# Side-chain recognition between a minibinder and a lasso peptide B2 protein

The target was the lasso peptide biosynthesis B2 protein from Pseudomonadota.

Target sequence: MLLIRKLRFRIALWCWARVLPALAWRRDLTSLMALTKPAPRVPYRGLAAEYIVRRVKKTTRRPWLMRDRPCLRDGILAMRFLRLAGYEPTLHFGLDKNSVGADTLSAHCWVALNNKIMLNPPTPSMIEILIYARDQLLPPAREASPAAQG

Starting minibinder sequence: MTIKEFLKKIDSDGEKFYEALIKLVKAVKNGEKDDDEAYEQFQEILKEFDISPEELADFILFLFYAGQ

All structures and effects on binding described here were predicted by computation, and none was measured.

## Helix 2 and the neighboring surfaces

The first variant carried V25→I in binder helix 2, where valine lay against target residues K97, V100, L105 and I127. The substitution was predicted to boost binding and was carried forward. Isoleucine kept the same partners, and its extra carbon probably filled the space better. Elsewhere, binder T2 and I3 gained contact with target D103, while binder L21 and I22 lost target L105.

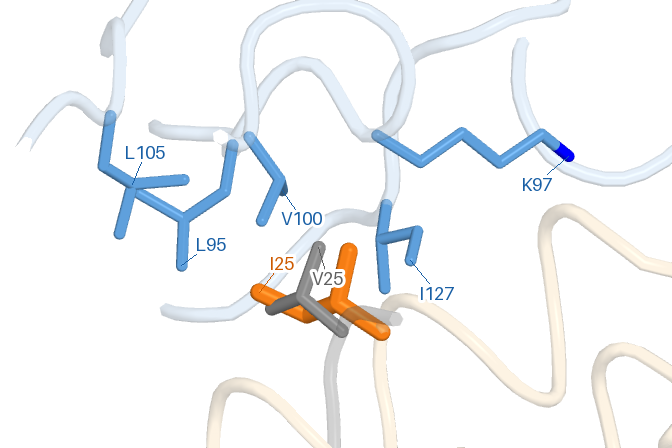
V25→I beside target L95, K97, V100, L105 and I127, with the old side chain gray, the new one orange and target residues blue. Dashes in these pictures mark polar contacts in a single prediction; the discussion ignores those that don't recur across predictions.

Y18→Q/Q43→H changed two peripheral residues: Y18 in helix 2 grazed the target's G101–L105 loop, and Q43 in helix 3 grazed target P139 and P140. A large predicted loss followed. No reliable bound arrangement emerged, leaving the cause unresolved.

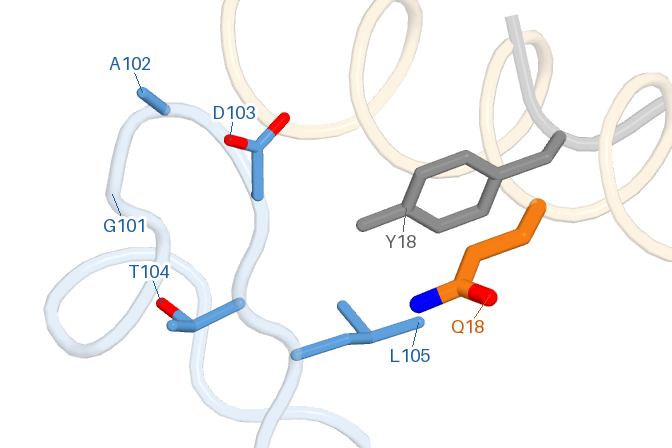
Y18→Q beside the target loop from G101 to L105.

In K29→Y/A57→W, the helix 2 lysine had rested on target K97, and the helix 4 alanine on target L29 and L137. The pair was expected to hurt greatly, and the binder could not be placed with confidence. Tryptophan may have been too bulky for the alanine's niche, although it was not tested alone.

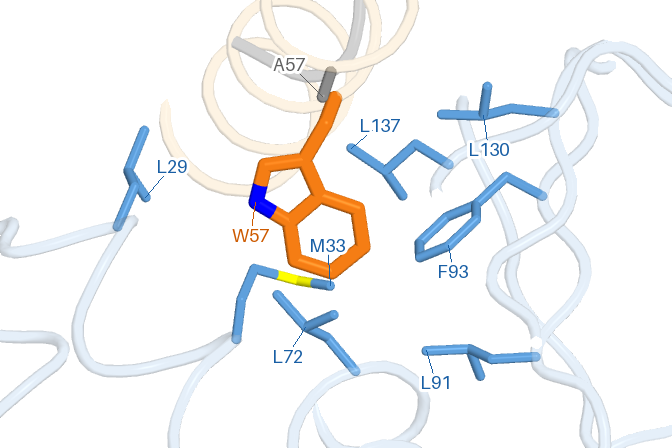
A57→W among target L29, L72, F93, L130 and L137.

## The hydrophobic face of helix 4 and its rim

Y39→N/F64→I removed two aromatic rings. Y39 in helix 3 had touched target P140 and R142. F64 in helix 4 had nestled among target R69, C71, L72, F93, A107, H108 and C109, with a backbone hydrogen bond to R69. Predicted binding was essentially unchanged, and the variant was set aside. N39 only skimmed the target, and I64 retained just F93 and A107, suggesting that the rings' broader contacts were dispensable.

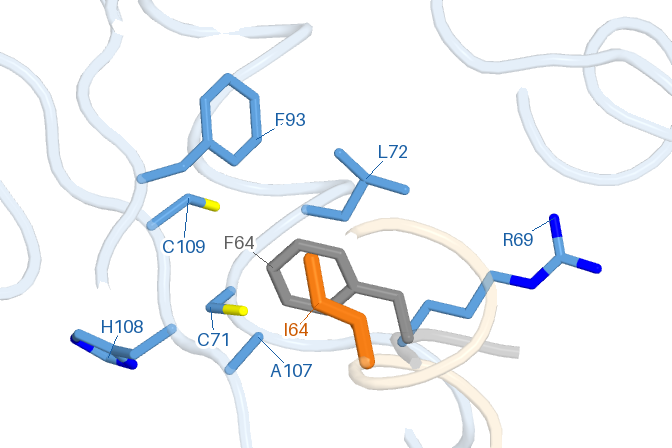
F64→I with target R69, C71, L72, F93 and A107.

K4→R/L63→T altered a helix 1 lysine at the fringe of target D103 and a helix 4 leucine seated on target L105 and A107. The predicted effect was strongly negative. R4 formed a salt bridge to D103 and a hydrogen bond to the target's A102 backbone, but binder I3 lost its hold on D103. T63 touched target S106 and A107. The lost I3 contacts or the reduced hydrophobic cover of L105 may have outweighed the new bonds.

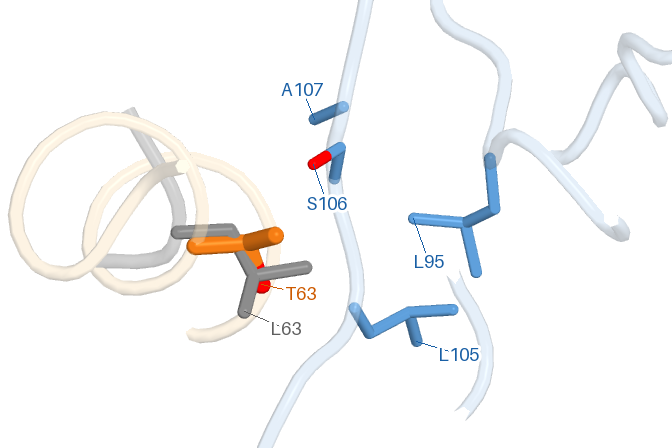
L63→T near target L95, L105, S106 and A107.

D36→E lengthened a helix 3 acid that just reached target R142. The predicted effect was neutral, and aspartate stayed. Glutamate only brushed target R142 and A144, probably too loosely to matter, although binder T2 and I3 lost contact with target D103.

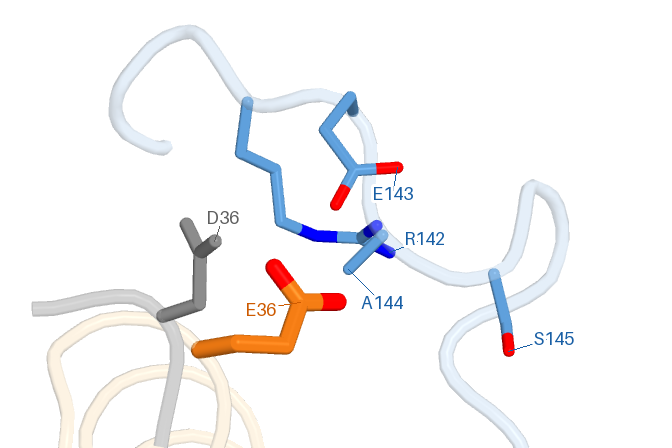
D36→E alongside target R142, E143, A144 and S145.

T2→S/L56→V/F64→W/Y65→L combined a change at T2, which touched target D103, with three in helix 4: L56 lay on target L130, F64 occupied its pocket, and Y65 met target R69. Together they were predicted to diminish binding. W64 kept its packing partners and hydrogen-bonded to the target's A107 backbone, but the backbone bonds to R69 disappeared and S2 scarcely reached D103. Binder A57 and L61 lost target L137 and L32, respectively, so helix 4 may have been seated less well.

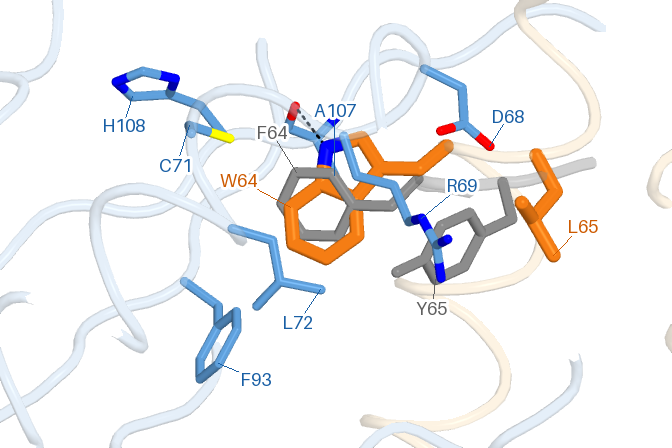
F64→W/Y65→L with target D68, R69, C71, L72, F93 and A107.

Another helix 4 variant, E54→M/F64→E, replaced a glutamate on the outskirts of target T30 and L137 along with the pocket phenylalanine. The predicted loss was large, with no dependable model of the complex. Burying a carboxylate beside target L72 and F93 would be costly, a plausible explanation that the paired change could not confirm.

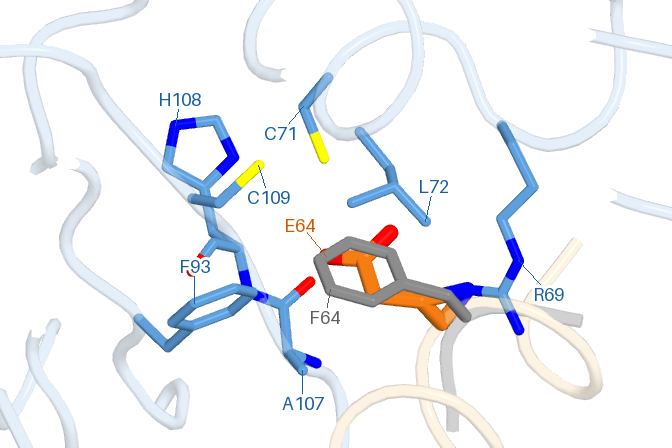
F64→E amid target R69, C71, L72, F93 and A107.

Q43→W stood alone, at the helix 3 position that lightly touched target P139 and P140. It was expected to hurt binding severely. Tryptophan lay against both prolines, yet binder A57 lost target L137. The large ring may have gained local contact at the expense of the neighboring helix's fit.

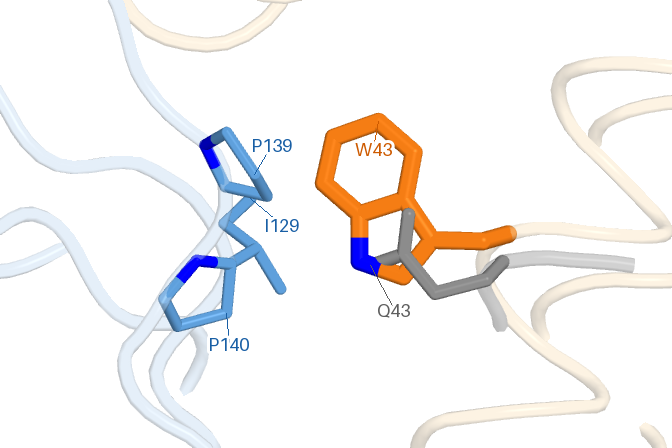
Q43→W next to target I129, P139 and P140.

Before I3→N/L61→I, binder I3 had contacted target D103 and T104, with a backbone hydrogen bond to D103, while L61 lay against target D28, L29 and L32. The variant was predicted to diminish binding sharply. N3 lost the hydrogen bond and I61 lost D28, although binder Y18 and L21 gained contact with target L105. A loosened N-terminus or an awkward β-branched residue in helix 4 could have been responsible.

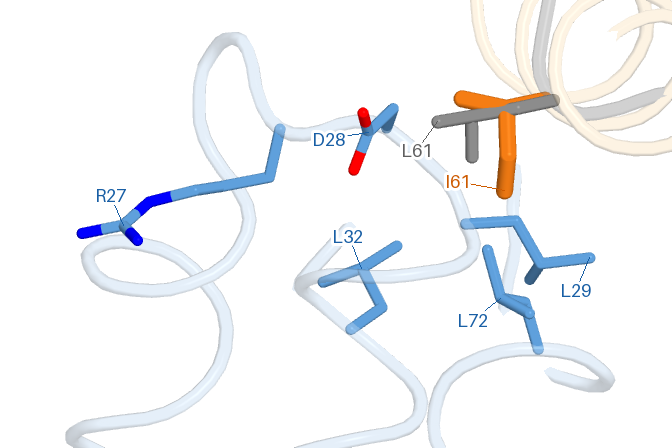
L61→I facing target R27, D28, L29, L32 and L72.

K29→V/L61→M changed the same leucine, together with the lysine resting on target K97. The predicted effect was negative. V29 kept K97, and M61 exchanged target D28 for L72. Binder I25 and V28 both lost target I127, and I25 also lost L105, so poorer helix 2 packing may have contributed.

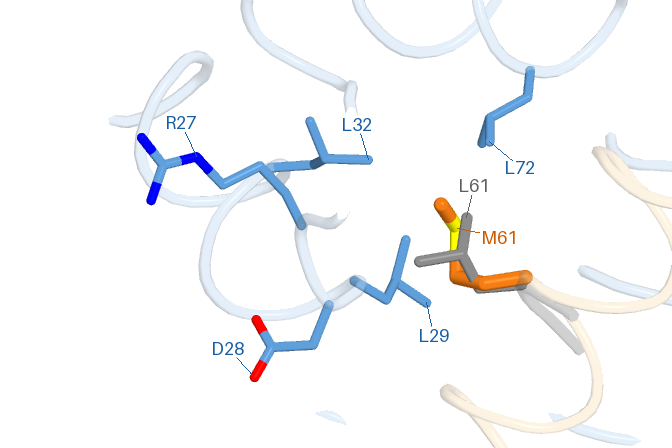
L61→M among target D28, L29, L32 and L72.

## The flanking helices and the target's tail

T2→S/Y18→A/L21→K/E40→L spanned several patches. Binder T2 had touched target D103, Y18 had skimmed the same loop, L21 had covered target L95, and E40 had formed a salt bridge with target R142. The result was a large predicted loss, and the binder's placement was uncertain. A charge against hydrophobic L95, the missing ring and the broken ion pair were all possible causes.

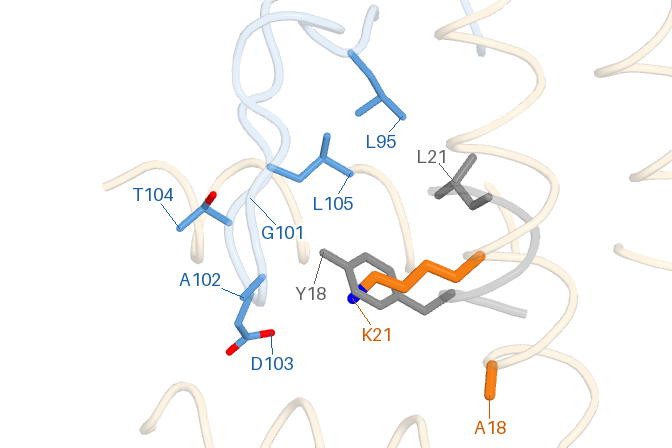
Y18→A/L21→K, laid onto the earlier design's pose, near target L95 and G101–L105.

D36→Y put an aromatic ring where aspartate had made glancing contact with target R142. It was expected neither to help nor to hurt, and was not retained. Tyrosine found no stable partner, consistent with an exposed, tolerant position.

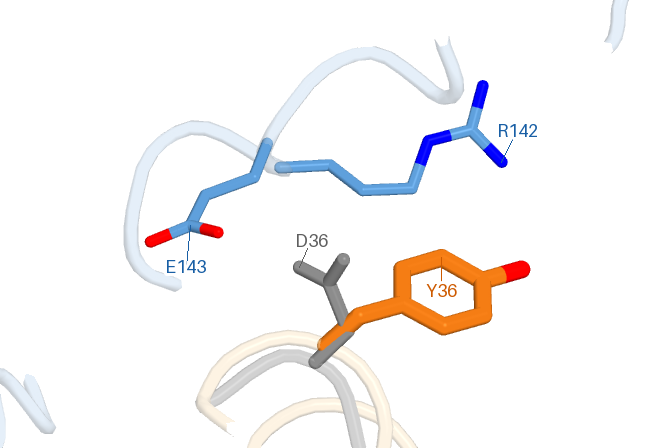
D36→Y near target R142 and E143.

Y39→K replaced the ring lying on target P140 and R142. Predicted binding stayed level with the best design so far, which kept its tyrosine. Lysine still touched P140 and formed a salt bridge with target E128, perhaps offset by helix 2 contacts lost at target V100, L105 and I127.

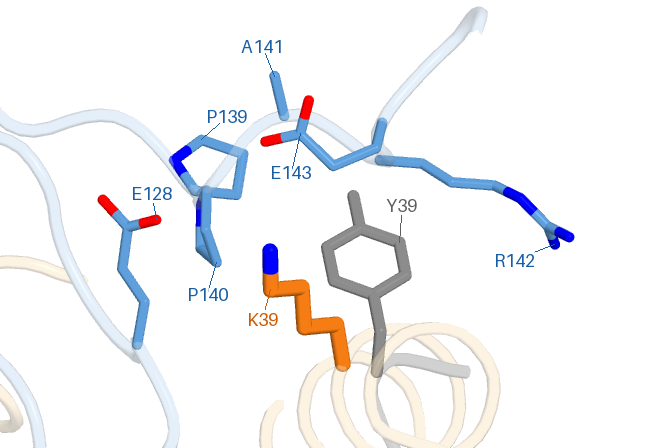
Y39→K with target E128, P140 and R142.

Q43→V/L63→I introduced β-branched residues for the glutamine near target P139 and P140 and the leucine on target L105 and A107. The predicted effect was strongly negative, and no trustworthy complex was obtained. Such branching generally suits helices less well and might have disturbed either site.

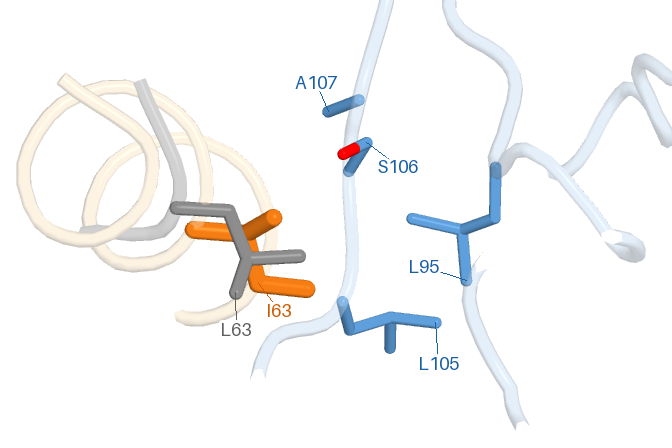
L63→I beside target L95, L105, S106 and A107.

## The end of helix 4 and the polar edges

D36→N/Y65→R neutralized the acid near target R142 and replaced the tyrosine that met target R69 through packing and a backbone hydrogen bond. This brought a predicted gain, and both substitutions were kept. N36 had no persistent partner, whereas R65 hydrogen-bonded to the backbone of target A24 and R27. Those bonds plausibly outweighed the like charge of nearby R69 and its lost contact with binder F64, though neither substitution was tested alone.

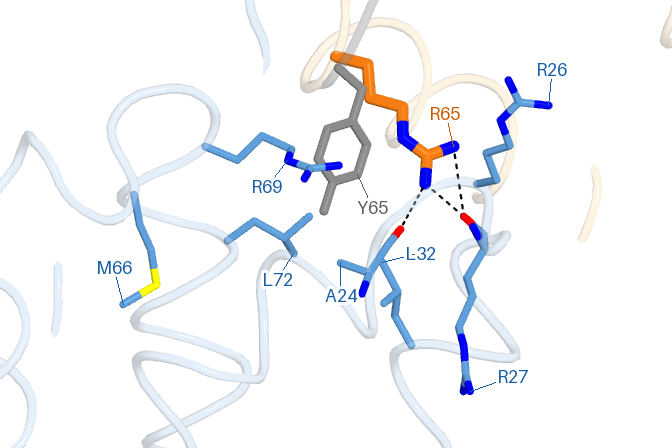
Y65→R among target A24, R26, R27 and R69.

In that new background, K26→L/F59→T altered a helix 2 lysine touching target V100 and a helix 4 phenylalanine touching target L105. The pair was predicted to diminish binding and was dropped. L26 preserved the V100 contact, but T59 made no lasting contact, and binder I3 lost target T104. Reduced hydrophobic cover of that loop was a likely contributor.

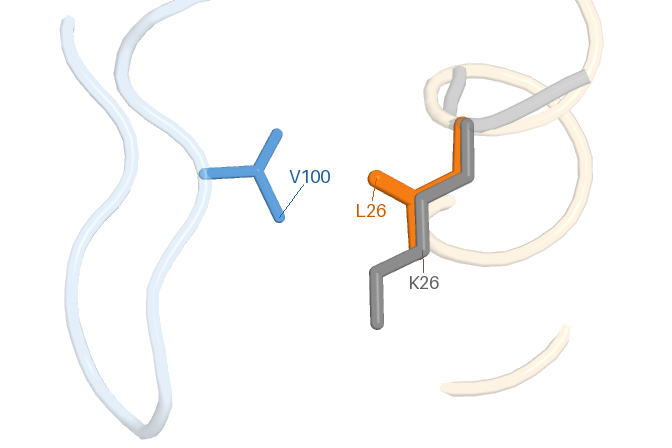
K26→L beside target V100.

D35→R/Y39→H/E40→D/F64→I changed helices 3 and 4 together. D35 had brushed target Q149, Y39 had lain on target P140 and R142 with a hydrogen bond to the P140 backbone, and E40 had paired with R142. F64 had filled the pocket around target F93. The combination was expected to help, and all four substitutions were adopted.

R35 now touched target E143, H39 preserved the tyrosine's interactions, and D40 kept the salt bridge while also resting against R142. Binder N36 engaged R142 and E143, hydrogen-bonding to the latter's backbone, while I64 again touched only target F93 and A107. A closer fit between helix 3 and the target's tail probably explained the gain, but no single substitution could be credited.

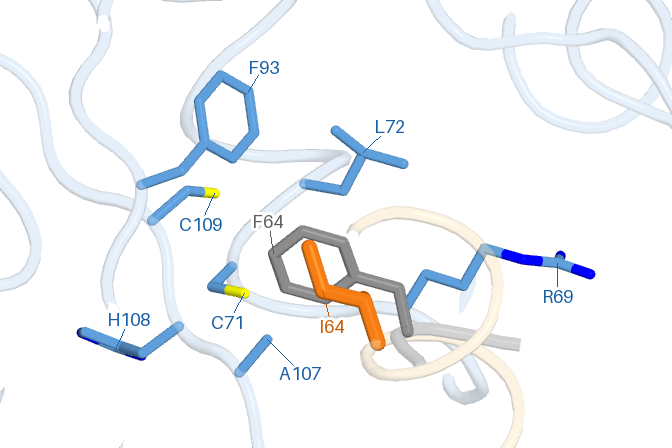
F64→I surrounded by target C71, L72, F93, A107, H108 and C109.

## What the target favored

The best design overall carried V25→I/D35→R/D36→N/Y39→H/E40→D/F64→I/Y65→R. It showed a large predicted gain over the starting design, and its interface was modelled with confidence.

Final sequence: MTIKEFLKKIDSDGEKFYEALIKLIKAVKNGEKDRNEAHDQFQEILKEFDISPEELADFILFLIRAGQ

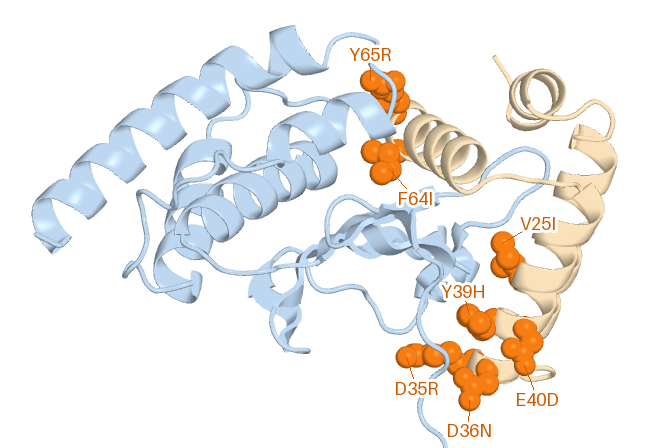
The final complex, with the target pale blue, the binder pale orange and side chains that differ from the start as orange spheres.

The predictions favored a hydrophobic face on binder helix 4, formed by L56, A57, I60, L61, L63 and position 64, against target L29, L32, F93, L105, A107 and L130. The best designs kept a small residue at 57 and leucines at 61 and 63, with either phenylalanine or isoleucine at 64. On helix 2, isoleucine at 25 gave the only gain traced to a single substitution. Binder L21 covered target L95, while T2, I3 and Y18 held the target loop around D103.

At the edges, the predictions favored polar groups able to reach the target's backbone, as with binder N36, H39 and R65, and an acid at 40 paired with target R142. Binder positions 36 and 39 tolerated varied side chains.

The clearest substitution to avoid was tryptophan at binder position 43, and every variant that replaced this glutamine fared much worse. Combined variants also cautioned, less directly, against charge at 21 or 64, tryptophan at 57 or 64, small polar residues at 3, 59 or 63, and removal of the ring at 18. New local contacts often brought no predicted benefit when packing elsewhere was lost.